# Fitting a nanobody to a bacterial PIN domain nuclease

A tryptophan stands out among the mostly small or polar residues on one largely helical face of this target, a PIN domain nuclease from a bacterial toxin-antitoxin system. The binder was a 115-residue nanobody, numbered sequentially along its chain. All structures here were modelled rather than measured, so every effect on binding is a prediction too.

Target sequence: MRLLLDTHVLLWWLDGDTRLTGEATEAIATAELAVVSAASCWEIGIKQAIGKLSGPADVEAEIADNGFTPLSISAGHALAAARLPDHHRDPFDRMLIAQGIAEGLTVVTRDPRFAEYGVPLLTT

Starting nanobody: EVQLVESGGGLVQAGESLRLSCAASGSISKISVMGWYRQPPGKQREGVAAILSNGKEFYAESVKGRFAISKANAKNTVYLQMNSLRPEDTAVYYCKVRVRGGPYWGQGTQVTVSS

The predicted pose of the binder on its target:
Amino acid sequence: MRLLLDTHVLLWWLDGDTRLTGEATEAIATAELAVVSAASCWEIGIKQAIGKLSGPADVEAEIADNGFTPLSISAGHALAAARLPDHHRDPFDRMLIAQGIAEGLTVVTRDPRFAEYGVPLLTT
Amino acid sequence: EVQLVESGGGLVQAGESLRLSCAASGSISKISVMGWYRQPPGKQREGVAAILSNGKEFYAESVKGRFAISKANAKNTVYLQMNSLRPEDTAVYYCKVRVRGGPYWGQGTQVTVSS
């Protein structure tokens, strides 16, 4: 499978958190490609700056160390995210949805609202 | 740069066993996942088994109870013990590691199981 990890899934993977289901953990471990968006790095950085997340000290190093593929945000991604229907308002999640569609990736998430956009999902 | 060398493939009869090995060499600082994949004739490559750095193991449903993954951390080597082989296990088997700067893939080793 070719996966795009949402921000919480990435953090749960890094922490060994049991909120990441056995099925999702297996999918990530056996995926041909596991992608982490710059949008998730941005969200983590914001939450750390405002004290809502203690998370990894160096998220870029953790992405590299785990053999995940970083994904930049293109102008096309940004415009697609902005033009999504108003089912979900979180700009980081909208970016992940837009990137999942544009790049042909299956999004790994616990958030059922992603399903409203028709992006391929692996629910955790 | 990481290089992967697979060995242990071959032709066997149904019900027999094989052990695959894959040694990783080069600039290896941390391996987060080691795994085995296979590509059956005319089909897409699929995951077979994986082992995490903490030792947790995962198996495709079709191989659970028959295949066992293991690793030798000191040698950066992953193994796949394949028991009770079936003709549908016929495929090119690949190892893959996830490390800094990767993932990296092996070149593959053929496993053929005759009935």

Each variant was made from the best design so far, called the parent, and compared with it. The starting nanobody had no reliable placement on the target.

## CDR2 and the base of CDR3

L52V+K96L was predicted to leave binding about the same, and was not kept. Binder V52 in CDR2 only grazed target T25, while binder L96 in CDR3 brushed target A29 and T30. Shortening one hydrophobic side chain and replacing a charge with another apparently gave too little contact to matter in this background.

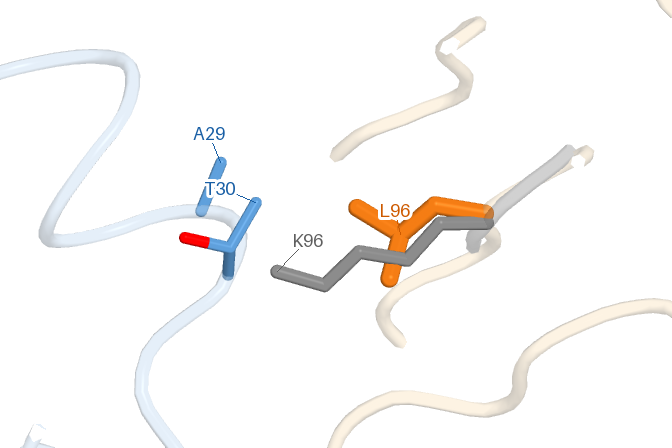
K96L near target A29 and T30, with the old side chain in gray, the new one in orange and target residues in blue. Here and below, any dashes link polar atoms that lie close in one sampled model; the text counts only contacts that most of the models share.

F58T+R100K was expected to hurt binding. It exchanged an aromatic ring in CDR2 for a small polar group, and a CDR3 arginine for lysine, which keeps the charge but offers fewer hydrogen bonds. Neither parent nor variant could be placed with confidence, so contacts could not explain the result.

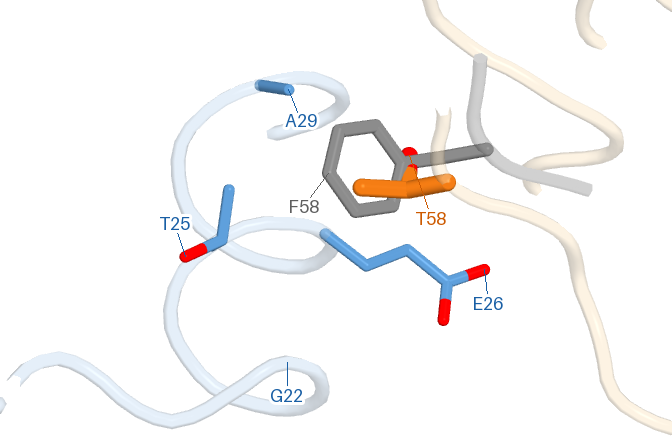
F58T beside target G22, T25, E26 and A29.

R98F was predicted to impair binding as well. This lone CDR3 mutation replaced a flexible, charged hydrogen-bond donor with a rigid nonpolar ring. The result suggested that arginine suited the position better, although there was no dependable pose to show why.

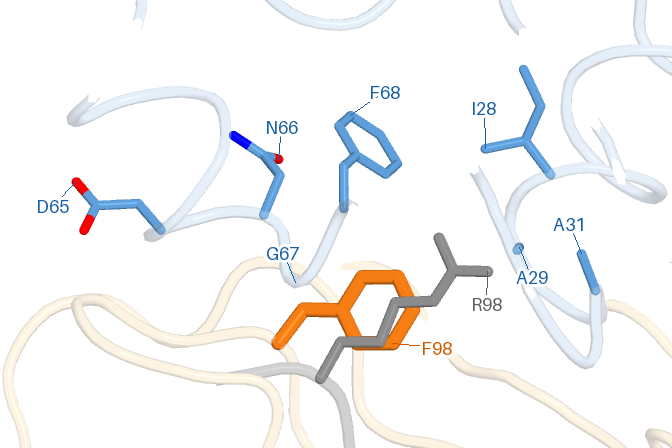
R98F with target I28, A29, A31 and D65 through F68.

S32N+F58V+K96R was expected to enhance affinity, and it became the parent. The nanobody now had a defined pose. In CDR1, N32 hydrogen-bonded to target N66 and rested against it. Binder V58 lay against target T25 and E26, and binder R96 hydrogen-bonded to the backbone of target A31 and E32. A compact valine may fit against that helix more easily than phenylalanine, but this variant could not divide the credit among its mutations.

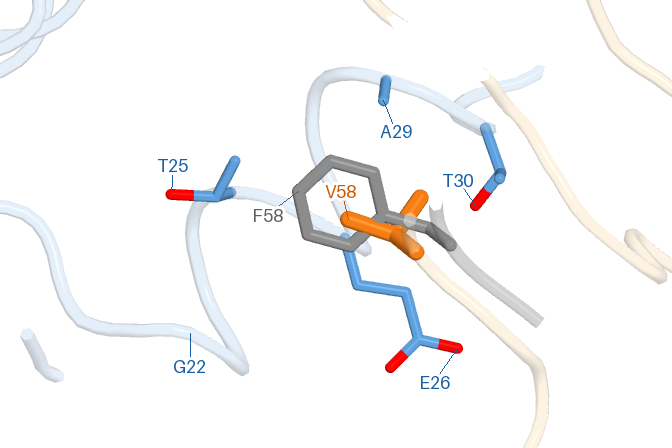
F58V beside target G22, T25, E26, A29 and T30.

## The CDR3 loop and the tryptophan patch

K56T+R98E+V99T was predicted to impair binding severely. In the parent, K56 leaned on target T25, and R98 hydrogen-bonded to the backbone of target I28 while lying against N66 and G67. Binder V99 only skimmed target A64, D65 and G67. The variant had no clear pose. Glutamate cannot donate hydrogen bonds to backbone carbonyls, which made R98E a reasonable suspect, though it was not isolated.

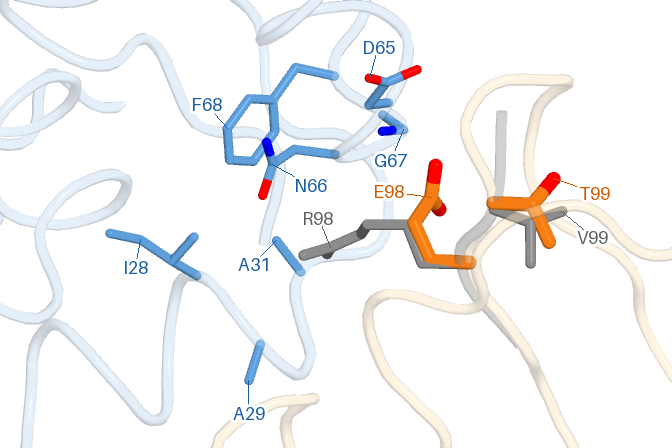
R98E+V99T overlaid on the parent's pose, near target I28, A29, D65, N66 and G67.

With L52P+G102E, affinity was expected to fall sharply. Binder L52 had sat against target W13, whereas binder G102 had no consistent partner, and the variant lost its defined placement. Proline could have distorted CDR2 beside the tryptophan, or glutamate could have been unwelcome near a target surface that already carried acidic residues.

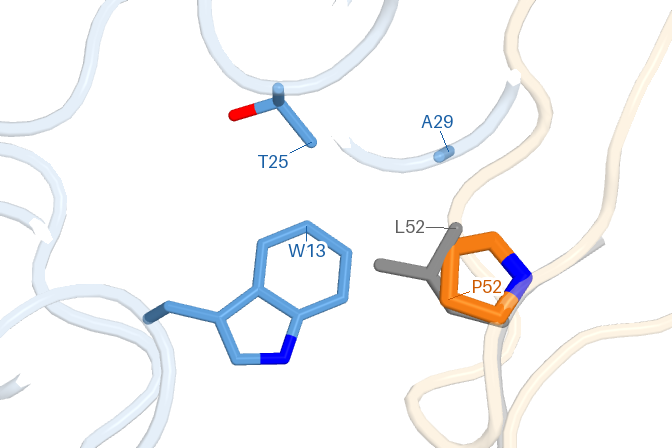
L52P overlaid on the parent's pose, near target W13, T25 and A29.

R96K+R98N+G102S was expected to hurt binding badly. The parent's R96 had reached the target backbone at A31 and E32, and its R98 at I28, but no reliable pose remained after the mutations. Lysine and asparagine can both donate hydrogen bonds, so arginine's reach and broad, flat tip may have mattered. Losing glycine's flexibility at binder position 102 could also have contributed.

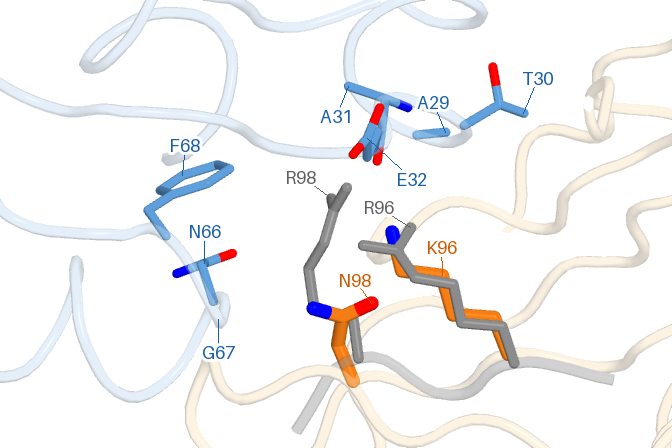
R96K+R98N overlaid on the parent's pose, near target A29 through E32, N66 and G67.

L52N alone was predicted to reduce affinity greatly. Leucine had packed against target W13, and with asparagine the nanobody no longer settled into a clear position. The two side chains are similar in size, which pointed to chemistry: a polar amide is costly to pull out of water and probably made a poor cover for the indole ring.

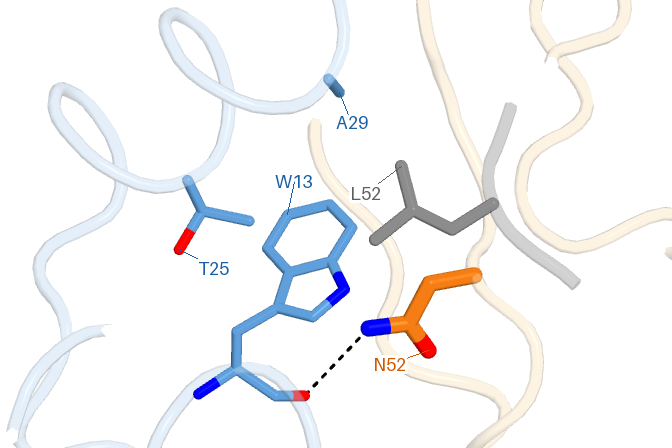
L52N beside target W13, T25 and A29.

For V99F+R100Y+G102L, the prediction was much weaker binding. Binder R100 had formed a salt bridge with target D65 and rested on A64, while binder positions 99 and 102 made little contact. The variant could not be placed reliably. Its added hydrophobic bulk may have crowded the loop, and tyrosine could not supply the lost positive charge.

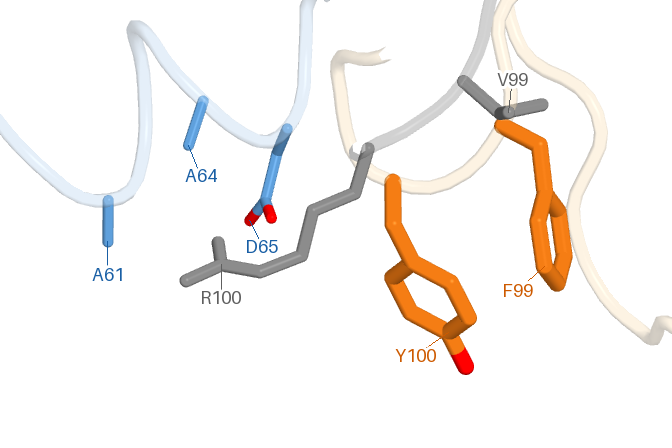
V99F+R100Y overlaid on the parent's pose, near target A61, A64 and D65.

R96V+R98S was expected to reduce affinity steeply. Both arginines had hydrogen-bonded to the target backbone, and their short replacements left no convincing pose. Serine probably could not span the distance to target I28, and valine has no side-chain donor, but the effects of the two mutations could not be separated.

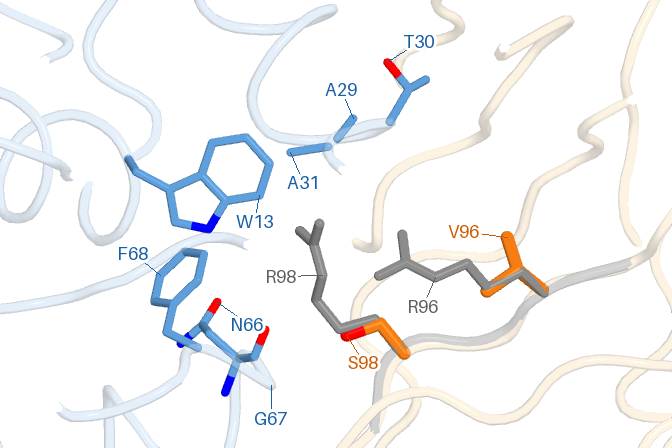
R96V+R98S overlaid on the parent's pose, near target W13, A29, T30, A31, N66 and G67.

## Around target T30 and N66

L52V+R96L was predicted to improve binding greatly, and both mutations were carried forward. Binder V52 kept the packing on target W13 that leucine had provided. Binder L96 gave up arginine's hydrogen bonds to the backbone of target A31 and E32 and instead lay against T30, whose methyl group can suit a nonpolar neighbor.

Contacts shifted elsewhere too. The backbone of binder V48 gained a hydrogen bond to target E26, and binder R98 gained one to the backbone of target G67. Binder N32 switched its hydrogen bond from target N66 to the backbone of D65, while binder Y37 lost its packing and hydrogen bond with target T30. The benefit may therefore have come from a reseating of the whole interface. The same V52 and L96 had made no predicted difference in the starting nanobody, so their value seemed to depend on the surrounding sequence.

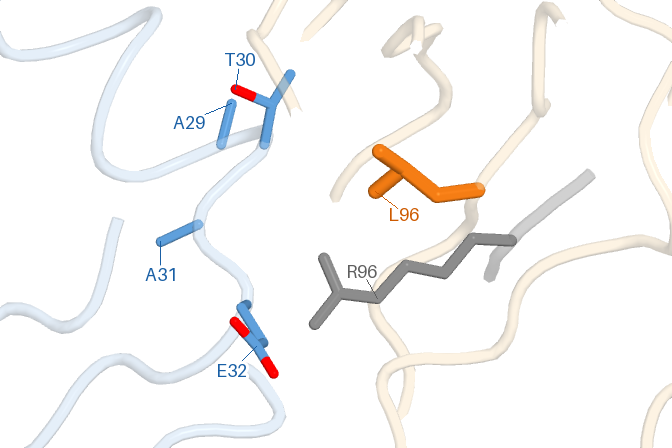
R96L beside target A29, T30, A31 and E32.

N32S, a return to the starting residue, was expected to help binding and gave the next parent. Asparagine had hydrogen-bonded to the backbone of target D65 while touching N66. Serine kept the packing and hydrogen-bonded to N66 itself, perhaps because its shorter side chain better matched the gap. This design differed from the earlier L52V+K96L variant only by F58V, which showed that valine at binder position 58 mattered to the prediction in this background.

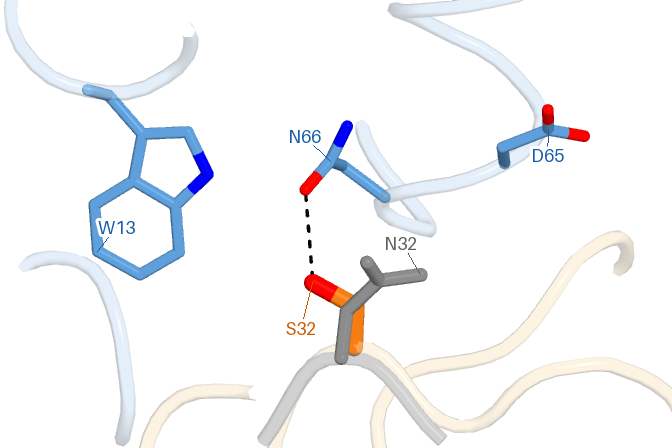
N32S beside target W13, D65 and N66.

## From target D65 across to A29

R98N+R100F was predicted to impair binding heavily. In this parent, R98 hydrogen-bonded to the backbone of target I28, A29, A31 and G67, while R100 lay along target A64 and D65 and formed a salt bridge with the latter. The variant had no trustworthy pose. Asparagine was probably too short to bridge those carbonyls, and phenylalanine offered no charge to pair with aspartate.

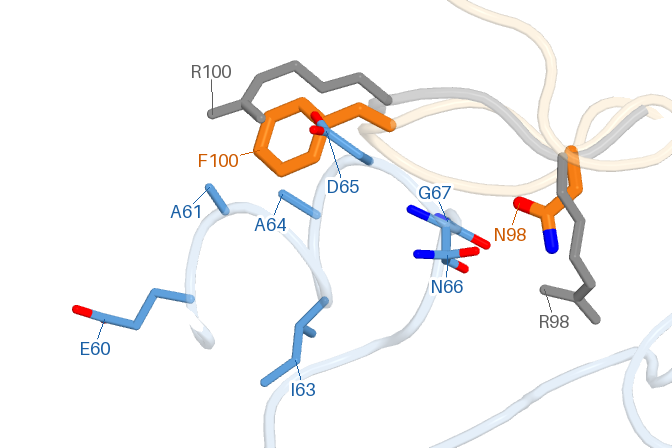
R98N+R100F overlaid on the parent's pose, near target A64, D65, N66 and G67.

A large drop in affinity was expected for V58L+R100M. Binder V58 had fitted against target T25 and E26, and binder R100 had paired with target D65, but the variant's placement was uncertain. Methionine preserves much of arginine's length without its charge, and leucine is longer than valine and branches differently. A lost salt bridge, crowding at the helix or both could have been responsible.

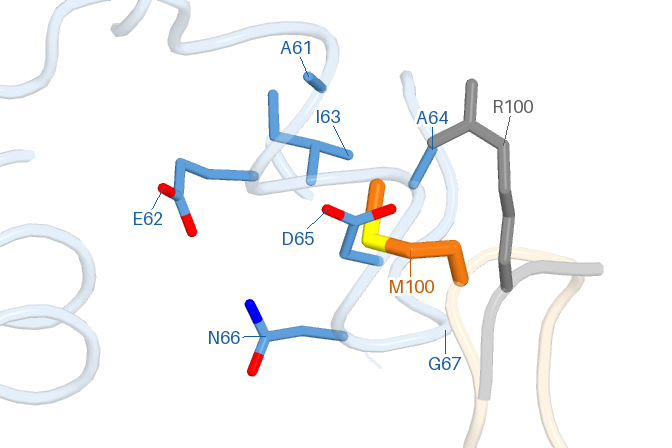
R100M overlaid on the parent's pose, near target A61 through G67.

V33I+R100S+G102R was expected to hurt binding greatly. Binder V33 in CDR1 had nestled against target W13 and A29, and binder G102 had just reached target G67. No clear pose survived. Serine could not keep the salt bridge to target D65, and an arginine two positions along did not rescue the variant. Isoleucine's extra carbon may also have been hard to accommodate.

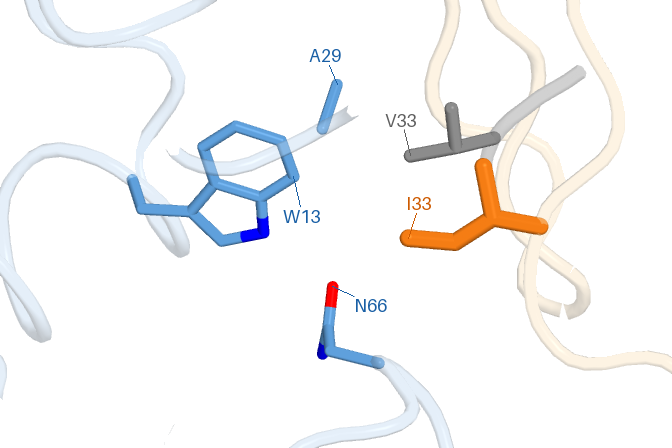
V33I beside target W13, A29 and N66.

K30E+Y59H+L96Y was predicted to reduce affinity by a wide margin. In the parent, K30 and Y59 made only glancing contact with target D65 and E26, respectively, while L96 rested on target T30. The variant lacked a dependable placement. Tyrosine may have been too bulky at binder position 96, or the new glutamate may have been repelled by target D65.

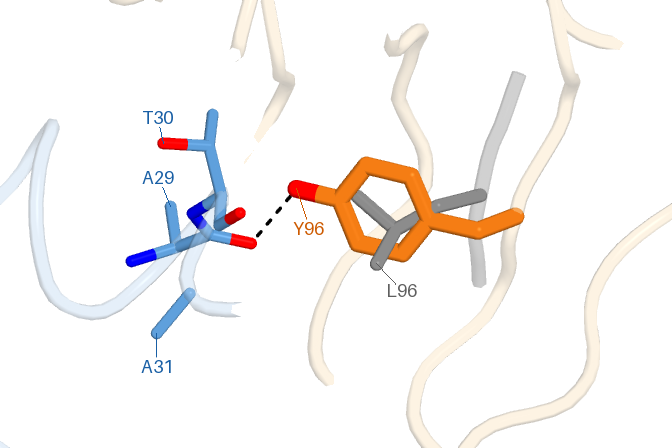
L96Y beside target A29, T30 and A31.

V33K by itself was predicted to impair binding severely. Valine's packing against target W13 and A29 gave way to an uncertain pose. The likely reason was that a long, charged side chain had been put into a snug nonpolar space.

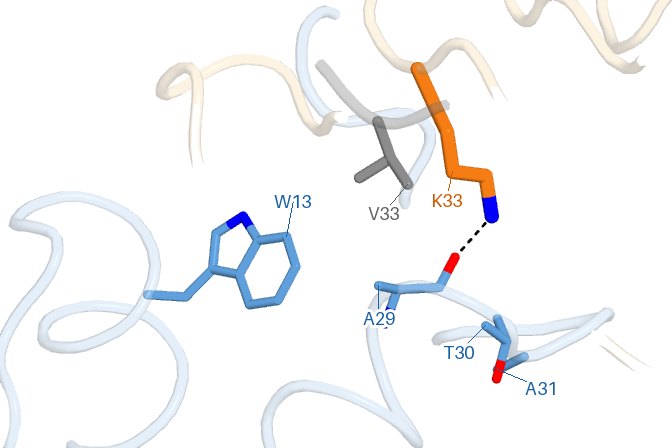
V33K beside target W13, A29, T30 and A31.

## The whole interface

The best design was the parent produced by N32S, which differed from the start by L52V+F58V+K96L. It had a confidently modelled interface and was predicted to bind far better than the starting nanobody.

Final nanobody: EVQLVESGGGLVQAGESLRLSCAASGSISKISVMGWYRQPPGKQREGVAAIVSNGKEVYAESVKGRFAISKANAKNTVYLQMNSLRPEDTAVYYCLVRVRGGPYWGQGTQVTVSS

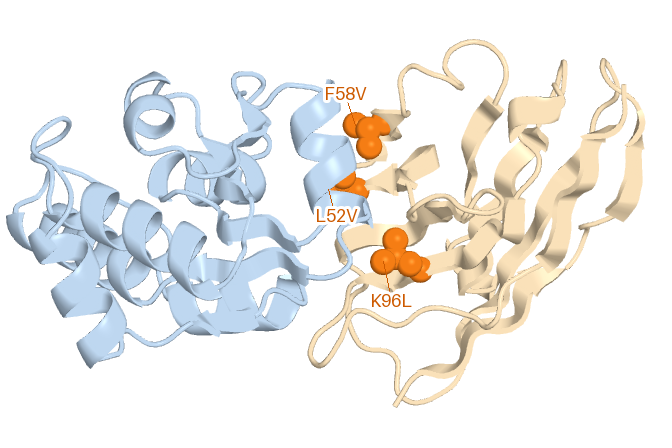
The final complex, with the target in pale blue, the binder in pale orange and the side chains that differ from the start as orange spheres.

Against this target, the predictions favored modest aliphatic side chains over the tryptophan and the neighboring helix: binder V33 on target W13 and A29, V52 on W13, V58 on T25 and E26, and L96 on T30. Polar contacts completed the site. Binder R98 supplied a long hydrogen-bond donor for the target backbone, R100 a positive charge for target D65, and S32 a small hydroxyl for target N66, while the framework backbone at V48 bonded to target E26.

The clearest things to avoid were lysine at binder position 33, asparagine at 52 and phenylalanine at 98, each predicted to hurt on its own. Larger residues at 58, an aromatic ring at 96 and loss of R100 also looked unfavorable, though most of that evidence came from combined mutations. Overall, the predictions favored compact nonpolar packing, with arginine kept at both 98 and 100.